Our target is DELTA-sagatoxin-Srs1a-like isoform X1 from Gadus chalcogrammus, or possibly one domain of it. The site is built largely from loops, bordered by strands and helices, and it mixes aromatic and aliphatic side chains with a couple of acidic ones.

Here is the target sequence: MRSSVMTVNDGFMPCMVSSAIRPTTLEFDYNTASSCQAETMTDRDSTAETTYNLQQVSNLFDRSCDVEVINSCDSIILSQPQVYLESGRTRVPLPLNIRSKSKGSAKFVKTSGTATGSVCTFTYNLLKEHKKSHKDPNNDQLKLAVMFSVPFDRVLYENLFAIGLFDSKTNCNYDFYKRMYYGSDPRFVRGKGGGSSLQYDGEYVVIQANMSSTGETLMRVEVIDQQKPDSVWF

The binder was a nanobody of 118 residues, which began as: QVQLVESGGGLVQPGGSLRLSCAASGFTFSDYNVNWYRQVPGQGLEWVTSISKDGSTYYADSVKGRFTVSRDNPKSTVSLQMNSLKPEDTGVYYCMAYNDPSGVGAHWGQGTQVTVSS

Predicted structure:
């Protein structure tokens, strides 16, 4: 059950660098819980004065992903975005449409005052920009899928990302995130941030992506028209 | 109901030793990684050590060589042996159990006080 459990409120922790994400039935059982809630509402990173404390806390809490989505296709619009946030929140939302030969950006950040990461799956429907004749409904049946994980615990986990193409009826939800993070499926490829770029070859488009390895990280996703597969110049 | 309970804190002189314990109940402990943090008075939390579900251990530079973390899955416990304690090791020590990279659904203990003072 995904509904209100993880997204009801930001996770809360006592005045410490920690996740308050014991599910919403959570028991903050020490005096510091009250103090931490006040500090998280004041954006603790912006009010901390000690250099040592800021550096220690900032390194544990600085989790974000700046995403650039580039549409290099001639006649496809990326539209109808869906976002599932496993953790964190959106600071700059995905554009509703990214037209051919244009780009958009978004920024996802950790939930302030919590020991959580920035972990997200988002999708865009691929729509034909110009339909000359009656139409090809099959071309309107795909969606770009992107997953990224900028984990809270950077000792045991690394940045991870995935790209793929799915049927447009696929829901961008918890189960979909779980599939892209933990599963294996020929409709997507997955890799570590800071490693090699990823490429997914679809019938009509190619998706390329890379992601850095830092806690405040950058991710670039590009959608490109597929080269003709029947080109026999080999 | 899910619980993590720390114990074993106390007052000790510099150079002394303490052994902390973190006892878990209400969840499948063997599926979880466990981290120890400490809160130094007037400062935020500091990561101290981790033990993964497969038993791999990791230490902050400030405690490496002095602290040893271990786990006993049948007893659902993690132990932190702290030797050669220094005044800067003073703080409230928390254990935290988690099994997801997002940190969502982590379980936290209530903390146990460690004071290193002559």
């Amino acid at each position: 059950m995904r509904s209100s459990v993880m997204t009801v409120n930001d996770g809360f922790m006592p005045c410490m660098v920690s996740s308050a994400i014991r599910p919403t039935t959570l028991e903050f059982d020490y005096n510091t819980a009250s103090s931490c809630q006040a500090e998280t509402m004041t954006d603790r990173d912006s009010t901390a004065e000690t250099t040592y404390n800021l550096q220690q806390v900032s390194n544990l809490f600085d989790r974000s992903c700046d995403v650039e989505v580039i549409n290099s296709c001639d006649s496809i619009i990326l539209s109808q975005p869906q976002v599932y946030l496993e953790s964190g929140r959106t600071r700059v939302p995905l554009p509703l449409n990214i037209r051919s030969k244009s780009k958009g950006s978004a920024k996802f950040v950790k939930t302030s005052g919590t020991a959580t990461g920035s972990v997200c799956t988002f999708t865009y429907n691929l729509l034909k920009e110009h339909k000359k004749s009656h139409k090809d409904p099959n071309n309107d049946q795909l969606k770009l899928a992107v997953m990224f994980s900028v984990p809270f615990d950077r000792v045991l986990y690394e940045n991870l990302f995935a790209i793929g193409l799915f049927d447009s009826k696929t829901n961008c939800n918890y189960d979909f995130y779980k599939r892209m993070y933990y599963g294996s499926d020929p409709r997507f490829v997955r890799g570590k941030g800071g490693g090699s770029s990823l490429q997914y070859d679809g019938e009509y488009v190619v998706i390329q992506a890379n992601m850095s390895s830092t806690g405040e990280t950058l991710m670039r996703v590009e959608v490109i028209d597929q080269q003709k597969p029947d080109s026999v110049w080999f | 109901q899910v619980q993590l309970v720390e114990s074993g804190g106390g007052l000790v002189q510099p150079g002394g030793s303490l052994r902390l314990s973190c006892a878990a109940s209400g969840f499948t402990f063997s599926d979880y990684n466990v981290n120890w943090y400490r809160q130094v008075p007037g400062q935020g939390l500091e990561w101290v050590t981790s033990i993964s579900k497969d038993g791999s251990t990791y230490y902050a530079d400030s405690v490496k060589g002095r602290f040893t973390v271990s786990r006993d899955n049948p007893k659902s416990t993690v132990s932190l042996q702290m030797n050669s304690l220094k005044p800067e090791d003073t703080g409230v020590y928390y254990c935290m159990a988690y099994n997801d990279p997002s940190g969502v659904g982590a379980h936290w203990g209530q903390g146990t006080q460690v004071t290193v003072s002559s």

Numbering runs sequentially along each chain and follows no antibody scheme. All structures and effects on binding were computed, with nothing measured at the bench.

In the starting model, the nanobody met the target's Val155 and Leu156 with Asn33 of CDR1, Trp47 of the framework and Tyr58 of CDR2. Its CDR3 reached from the target's Asp153 and Tyr157 across to Ser87 and Gly117. Each mutant was compared with the parent sequence, meaning the best design up to that point.

We begin with Y58E in CDR2, for which predicted affinity fell. The tyrosine had rested against the target's Val155 and Leu156, and with glutamate the nanobody could not be placed reliably. A carboxylate was probably a poor substitute for a ring against these hydrophobic side chains, and Tyr58 stayed.

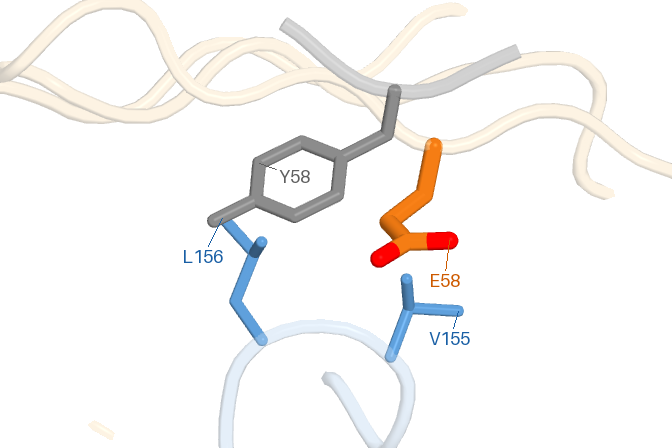
Y58E is shown beside the target's Val155 and Leu156, with the old side chain gray, the new one orange and target residues blue. Dashes in these pictures mark polar contacts in a single prediction; the text follows the consensus of the predictions, so the two can differ.

The next mutant combined D100Y and G103Y in CDR3, and its predicted affinity dropped. The binder's Asp100 had hydrogen-bonded to the target's Tyr182 while lying near the like charge of Glu86, and Gly103 had only grazed the target's Ala115 and Thr116. No dependable pose emerged. Two large rings may have crowded the loop, though neither could be blamed separately.

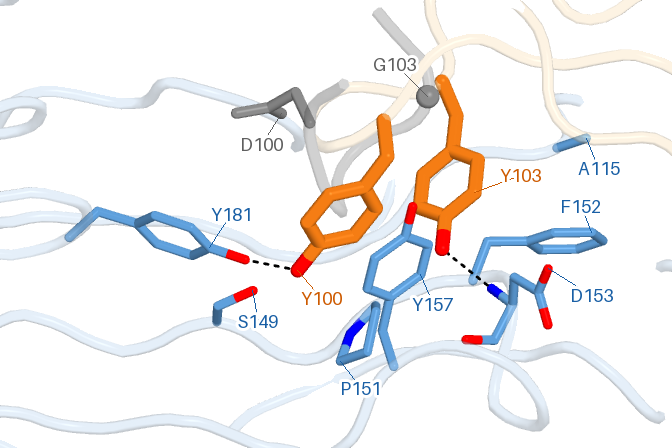
D100Y and G103Y appear with target residues including Ala115, Phe152, Tyr157 and Tyr181.

Pairing N33L in CDR1 with Y98W in CDR3 lowered predicted affinity too. Asn33 had touched the target's Leu156 and hydrogen-bonded to Tyr157, while Tyr98 had lain against the target's Asp153 and Tyr157, hydrogen-bonding to the aspartate. The mutant's placement was uncertain, so lost polar contacts and the bulk of tryptophan both remained possible explanations.

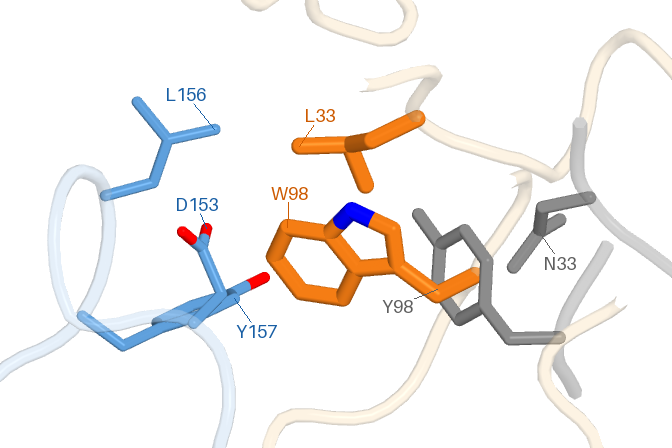
N33L and Y98W are drawn with the target's Asp153, Leu156 and Tyr157.

With Y98Q and P101L, both in CDR3, predicted affinity fell. The binder's Pro101 had nestled against the target's Tyr157 and Tyr181 and shared a backbone hydrogen bond with Phe152. This mutant gave up two rings that both touched Tyr157, which might explain why it had no convincing pose. The starting design remained the parent sequence.

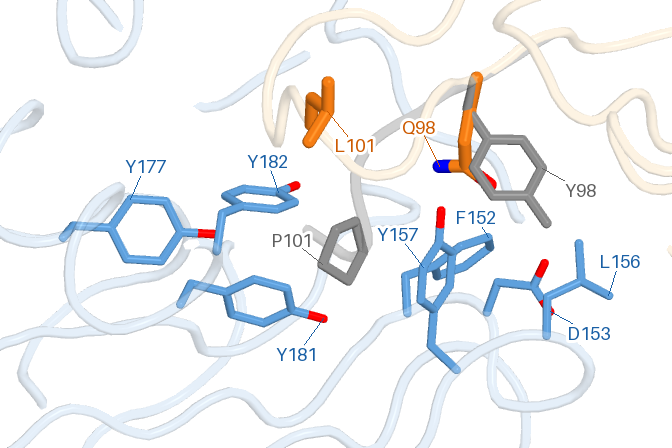
Y98Q and P101L are laid onto the earlier pose, among target residues including Phe152, Asp153, Tyr157 and Tyr181.

Then came D54G in CDR2 with G103S in CDR3, and predicted affinity rose. Position 54 made no lasting contact before or after. Ser103 kept the light touch on the target's Ala115 and Thr116 and also brushed Phe152 as the pose shifted. A small side chain may have filled a little space there, but such faint contacts explained little, and D54G could have acted through loop shape. Both mutations entered the parent sequence.

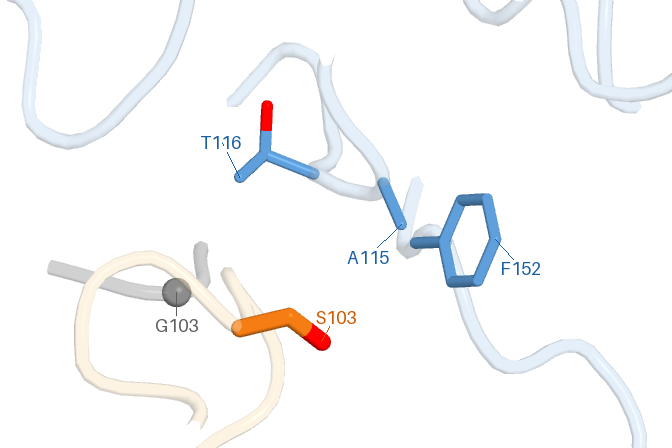
G103S is shown with the target's Ala115, Thr116 and Phe152.

Farther along CDR3, G105N left predicted affinity essentially unchanged. The pose moved, but neither glycine nor asparagine held a consistent contact with the target, so the added amide apparently had little to offer. Gly105 was kept.

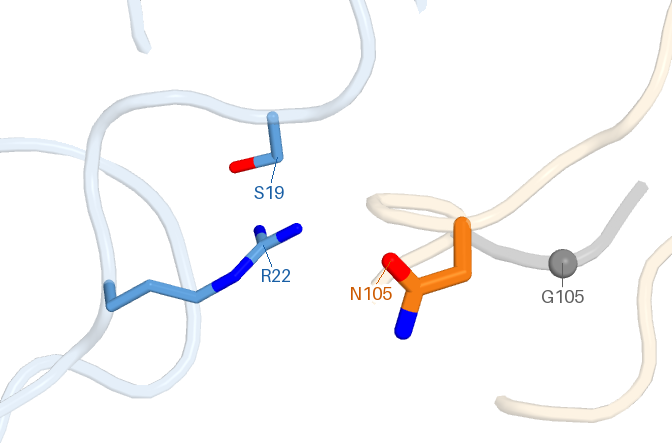
G105N appears with the target's Ser19 and Arg22.

The CDR3 pair D100T and S102G raised predicted affinity. In the parent sequence, Asp100 still sat near the target's Glu86 but no longer bonded to Tyr182. Neutral threonine made glancing contact with the target's Glu86, Tyr157 and Tyr182, plausibly easing the repulsion between two acids. Gly102 gave up the serine's packing against the target's Val119 yet kept the hydrogen bond to Gly117, since a bond between backbones needs no side chain. The pose shifted, and the two mutations were carried forward together, their separate shares unknown.

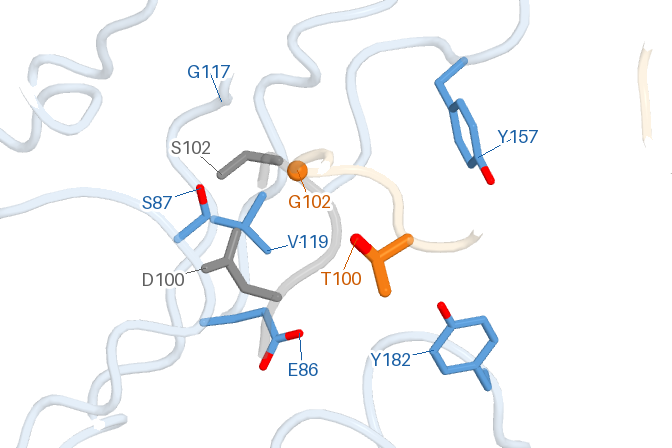
D100T and S102G are drawn with the target's Glu86, Ser87, Gly117, Val119, Tyr157 and Tyr182.

For P101W, alone in CDR3, predicted affinity fell sharply. Proline had been seated against the target's Tyr157 and Tyr181, and tryptophan yielded no trustworthy pose. An aromatic residue might seem a natural partner for two tyrosines, but the fit probably depended on proline's compact ring and the restraint it puts on the backbone.

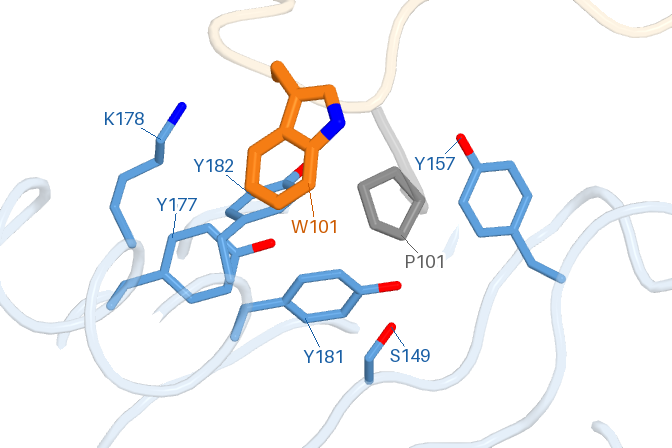
P101W is laid onto the earlier pose, with target residues including Tyr157, Tyr177, Tyr181 and Tyr182.

S50R in CDR2 together with P101I in CDR3 also brought a large fall in predicted affinity. Ser50 had only skimmed the target's Asp153 and Leu156. Arginine could in principle pair with that aspartate, but there was no reliable pose to support the idea. Isoleucine preserved hydrophobicity at position 101 without the proline ring, and either mutation could have done the damage.

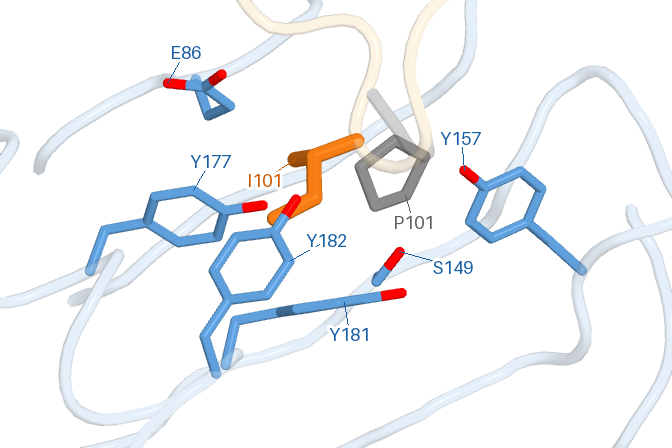
P101I is laid onto the earlier pose, with target residues including Glu86, Tyr157 and Tyr181.

What about P101G? Predicted affinity dropped steeply, and the nanobody found no settled position. Glycine cannot be too bulky, so crowding alone could not account for the results here. It removed the packing against the target's Tyr157 and Tyr181 and freed the backbone, suggesting that proline's shape, its stiffness or both mattered. Pro101 stayed.

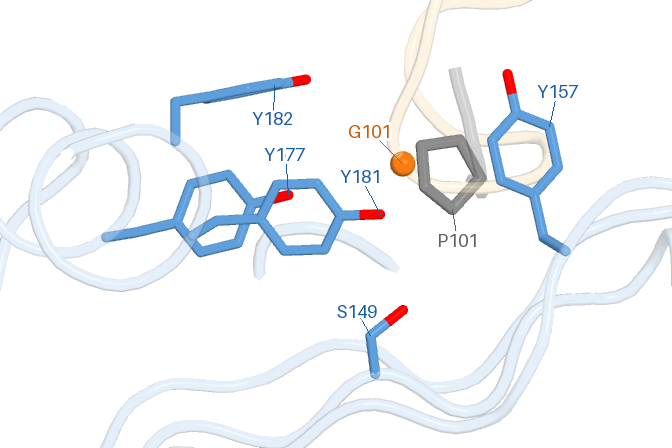
P101G is shown with the target's Ser149, Tyr157, Tyr177, Tyr181 and Tyr182.

The mutation Y98F removed a single hydroxyl from CDR3, and predicted affinity rose substantially. The ring still lay against the target's Asp153 and Tyr157, though its hydrogen bond to Asp153 was gone. As the pose adjusted, the target's Tyr157 lost its hydrogen bond with the binder's Asn33 and gained one with the backbone of Asn99. Perhaps the ring supplied the useful contact, while the hydroxyl had held the loop in a less favorable position. A modelled hydrogen bond is therefore not always worth preserving. Phe98 joined the parent sequence.

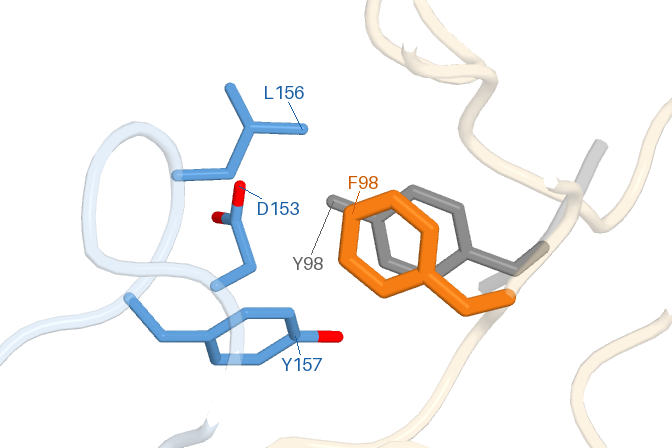
Y98F appears with the target's Asp153, Leu156 and Tyr157.

On that background, P101W with H107S in CDR3 sent predicted affinity far down. His107 had no regular partner on the target, whereas Pro101 lay against the target's Tyr157 and Tyr181 and again shared a backbone hydrogen bond with Phe152. The mutant could not be positioned with confidence. Given the earlier result for P101W alone, losing proline was the likelier cause.

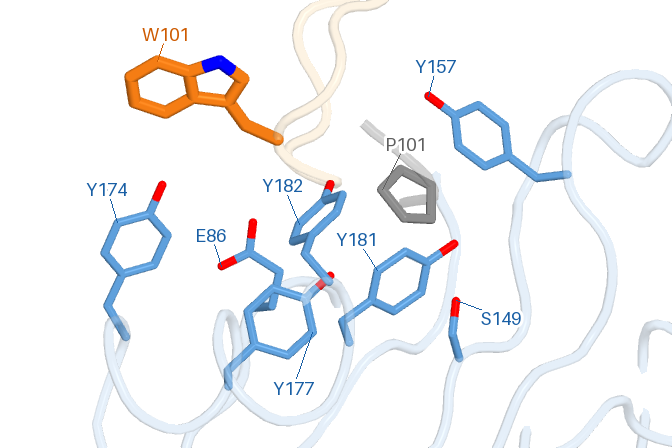
P101W is laid onto the earlier pose, among target residues including Tyr157, Tyr174, Tyr177 and Tyr181.

With A106Q in CDR3, predicted affinity fell. Alanine had made no persistent contact, while glutamine hydrogen-bonded to the backbone of the target's Ala115. In the shifted pose, the binder's Asn33 regained its bond to the target's Tyr157, and framework Leu45 met the target's Ile21. These added contacts did not explain the fall, and Ala106 was retained.

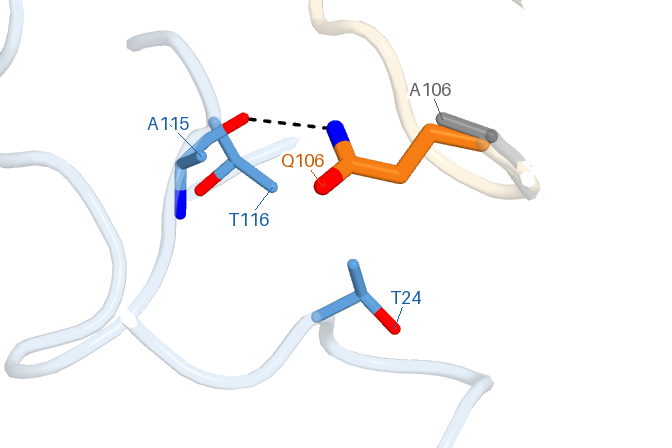
A106Q is shown with the target's Thr24, Ala115 and Thr116, the old binder laid onto the new pose.

Combining G102T and H107D in CDR3 produced a steep fall in predicted affinity. Thr102 leaned on the target's Ser87 and Val119, but the backbone hydrogen bond to Gly117 was lost and the nanobody took a different pose. Position 107 still had no stable contact. A branched side chain at 102 may have disturbed the backbone pairing that serine and glycine both allowed, although the new charge at 107 could also have contributed. Neither mutation was kept.

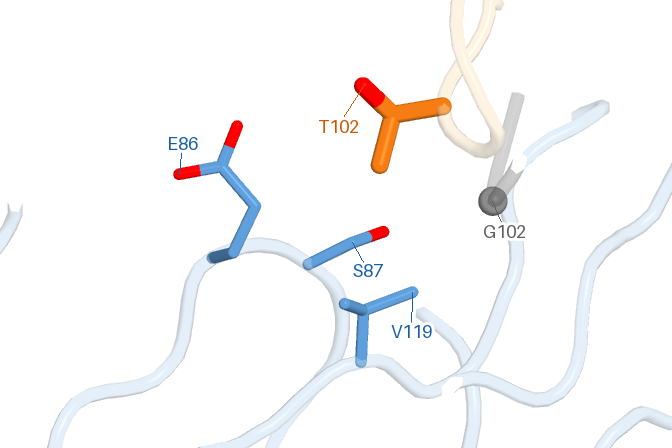
G102T is shown with the target's Glu86, Ser87 and Val119, the old binder laid onto the new pose.

The best design overall thus carried D54G, Y98F, D100T, S102G and G103S. Its interface was modelled with confidence, and its predicted affinity stood far above that of the start.

Its sequence was: QVQLVESGGGLVQPGGSLRLSCAASGFTFSDYNVNWYRQVPGQGLEWVTSISKGGSTYYADSVKGRFTVSRDNPKSTVSLQMNSLKPEDTGVYYCMAFNTPGSVGAHWGQGTQVTVSS

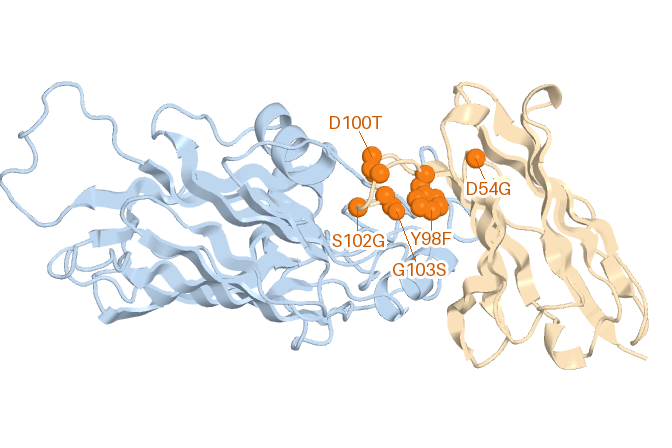
The whole final complex is shown with the target pale blue, the binder pale orange and the side chains that differ from the start as orange spheres.

So what does this target want from a binder? The predictions favored an interface centered on CDR3, most clearly with proline at 101 against the target's Tyr157 and Tyr181, and phenylalanine at 98 against Asp153 and Tyr157. Around them, the backbones of binder residues 99, 101 and 102 hydrogen-bonded to the target's Tyr157, Phe152 and Gly117, respectively. On the weaker evidence of paired mutations, the predictions also favored a modest, neutral side chain at 100 near the target's Glu86, glycine at 102, and a small serine at 103 against the target's Phe152.

Outside CDR3, the favored design covered the target's Val155 and Leu156 with an aromatic ring at 58. It was supported by Trp47 on Val155 and by a hydrogen bond from Asn35 to the target's Asp153, though neither binder residue was varied. The predictions argued against an acid at 58, glutamine at 106 and every tested replacement of Pro101, and more tentatively against large rings at 100 and 103 or branching at 102.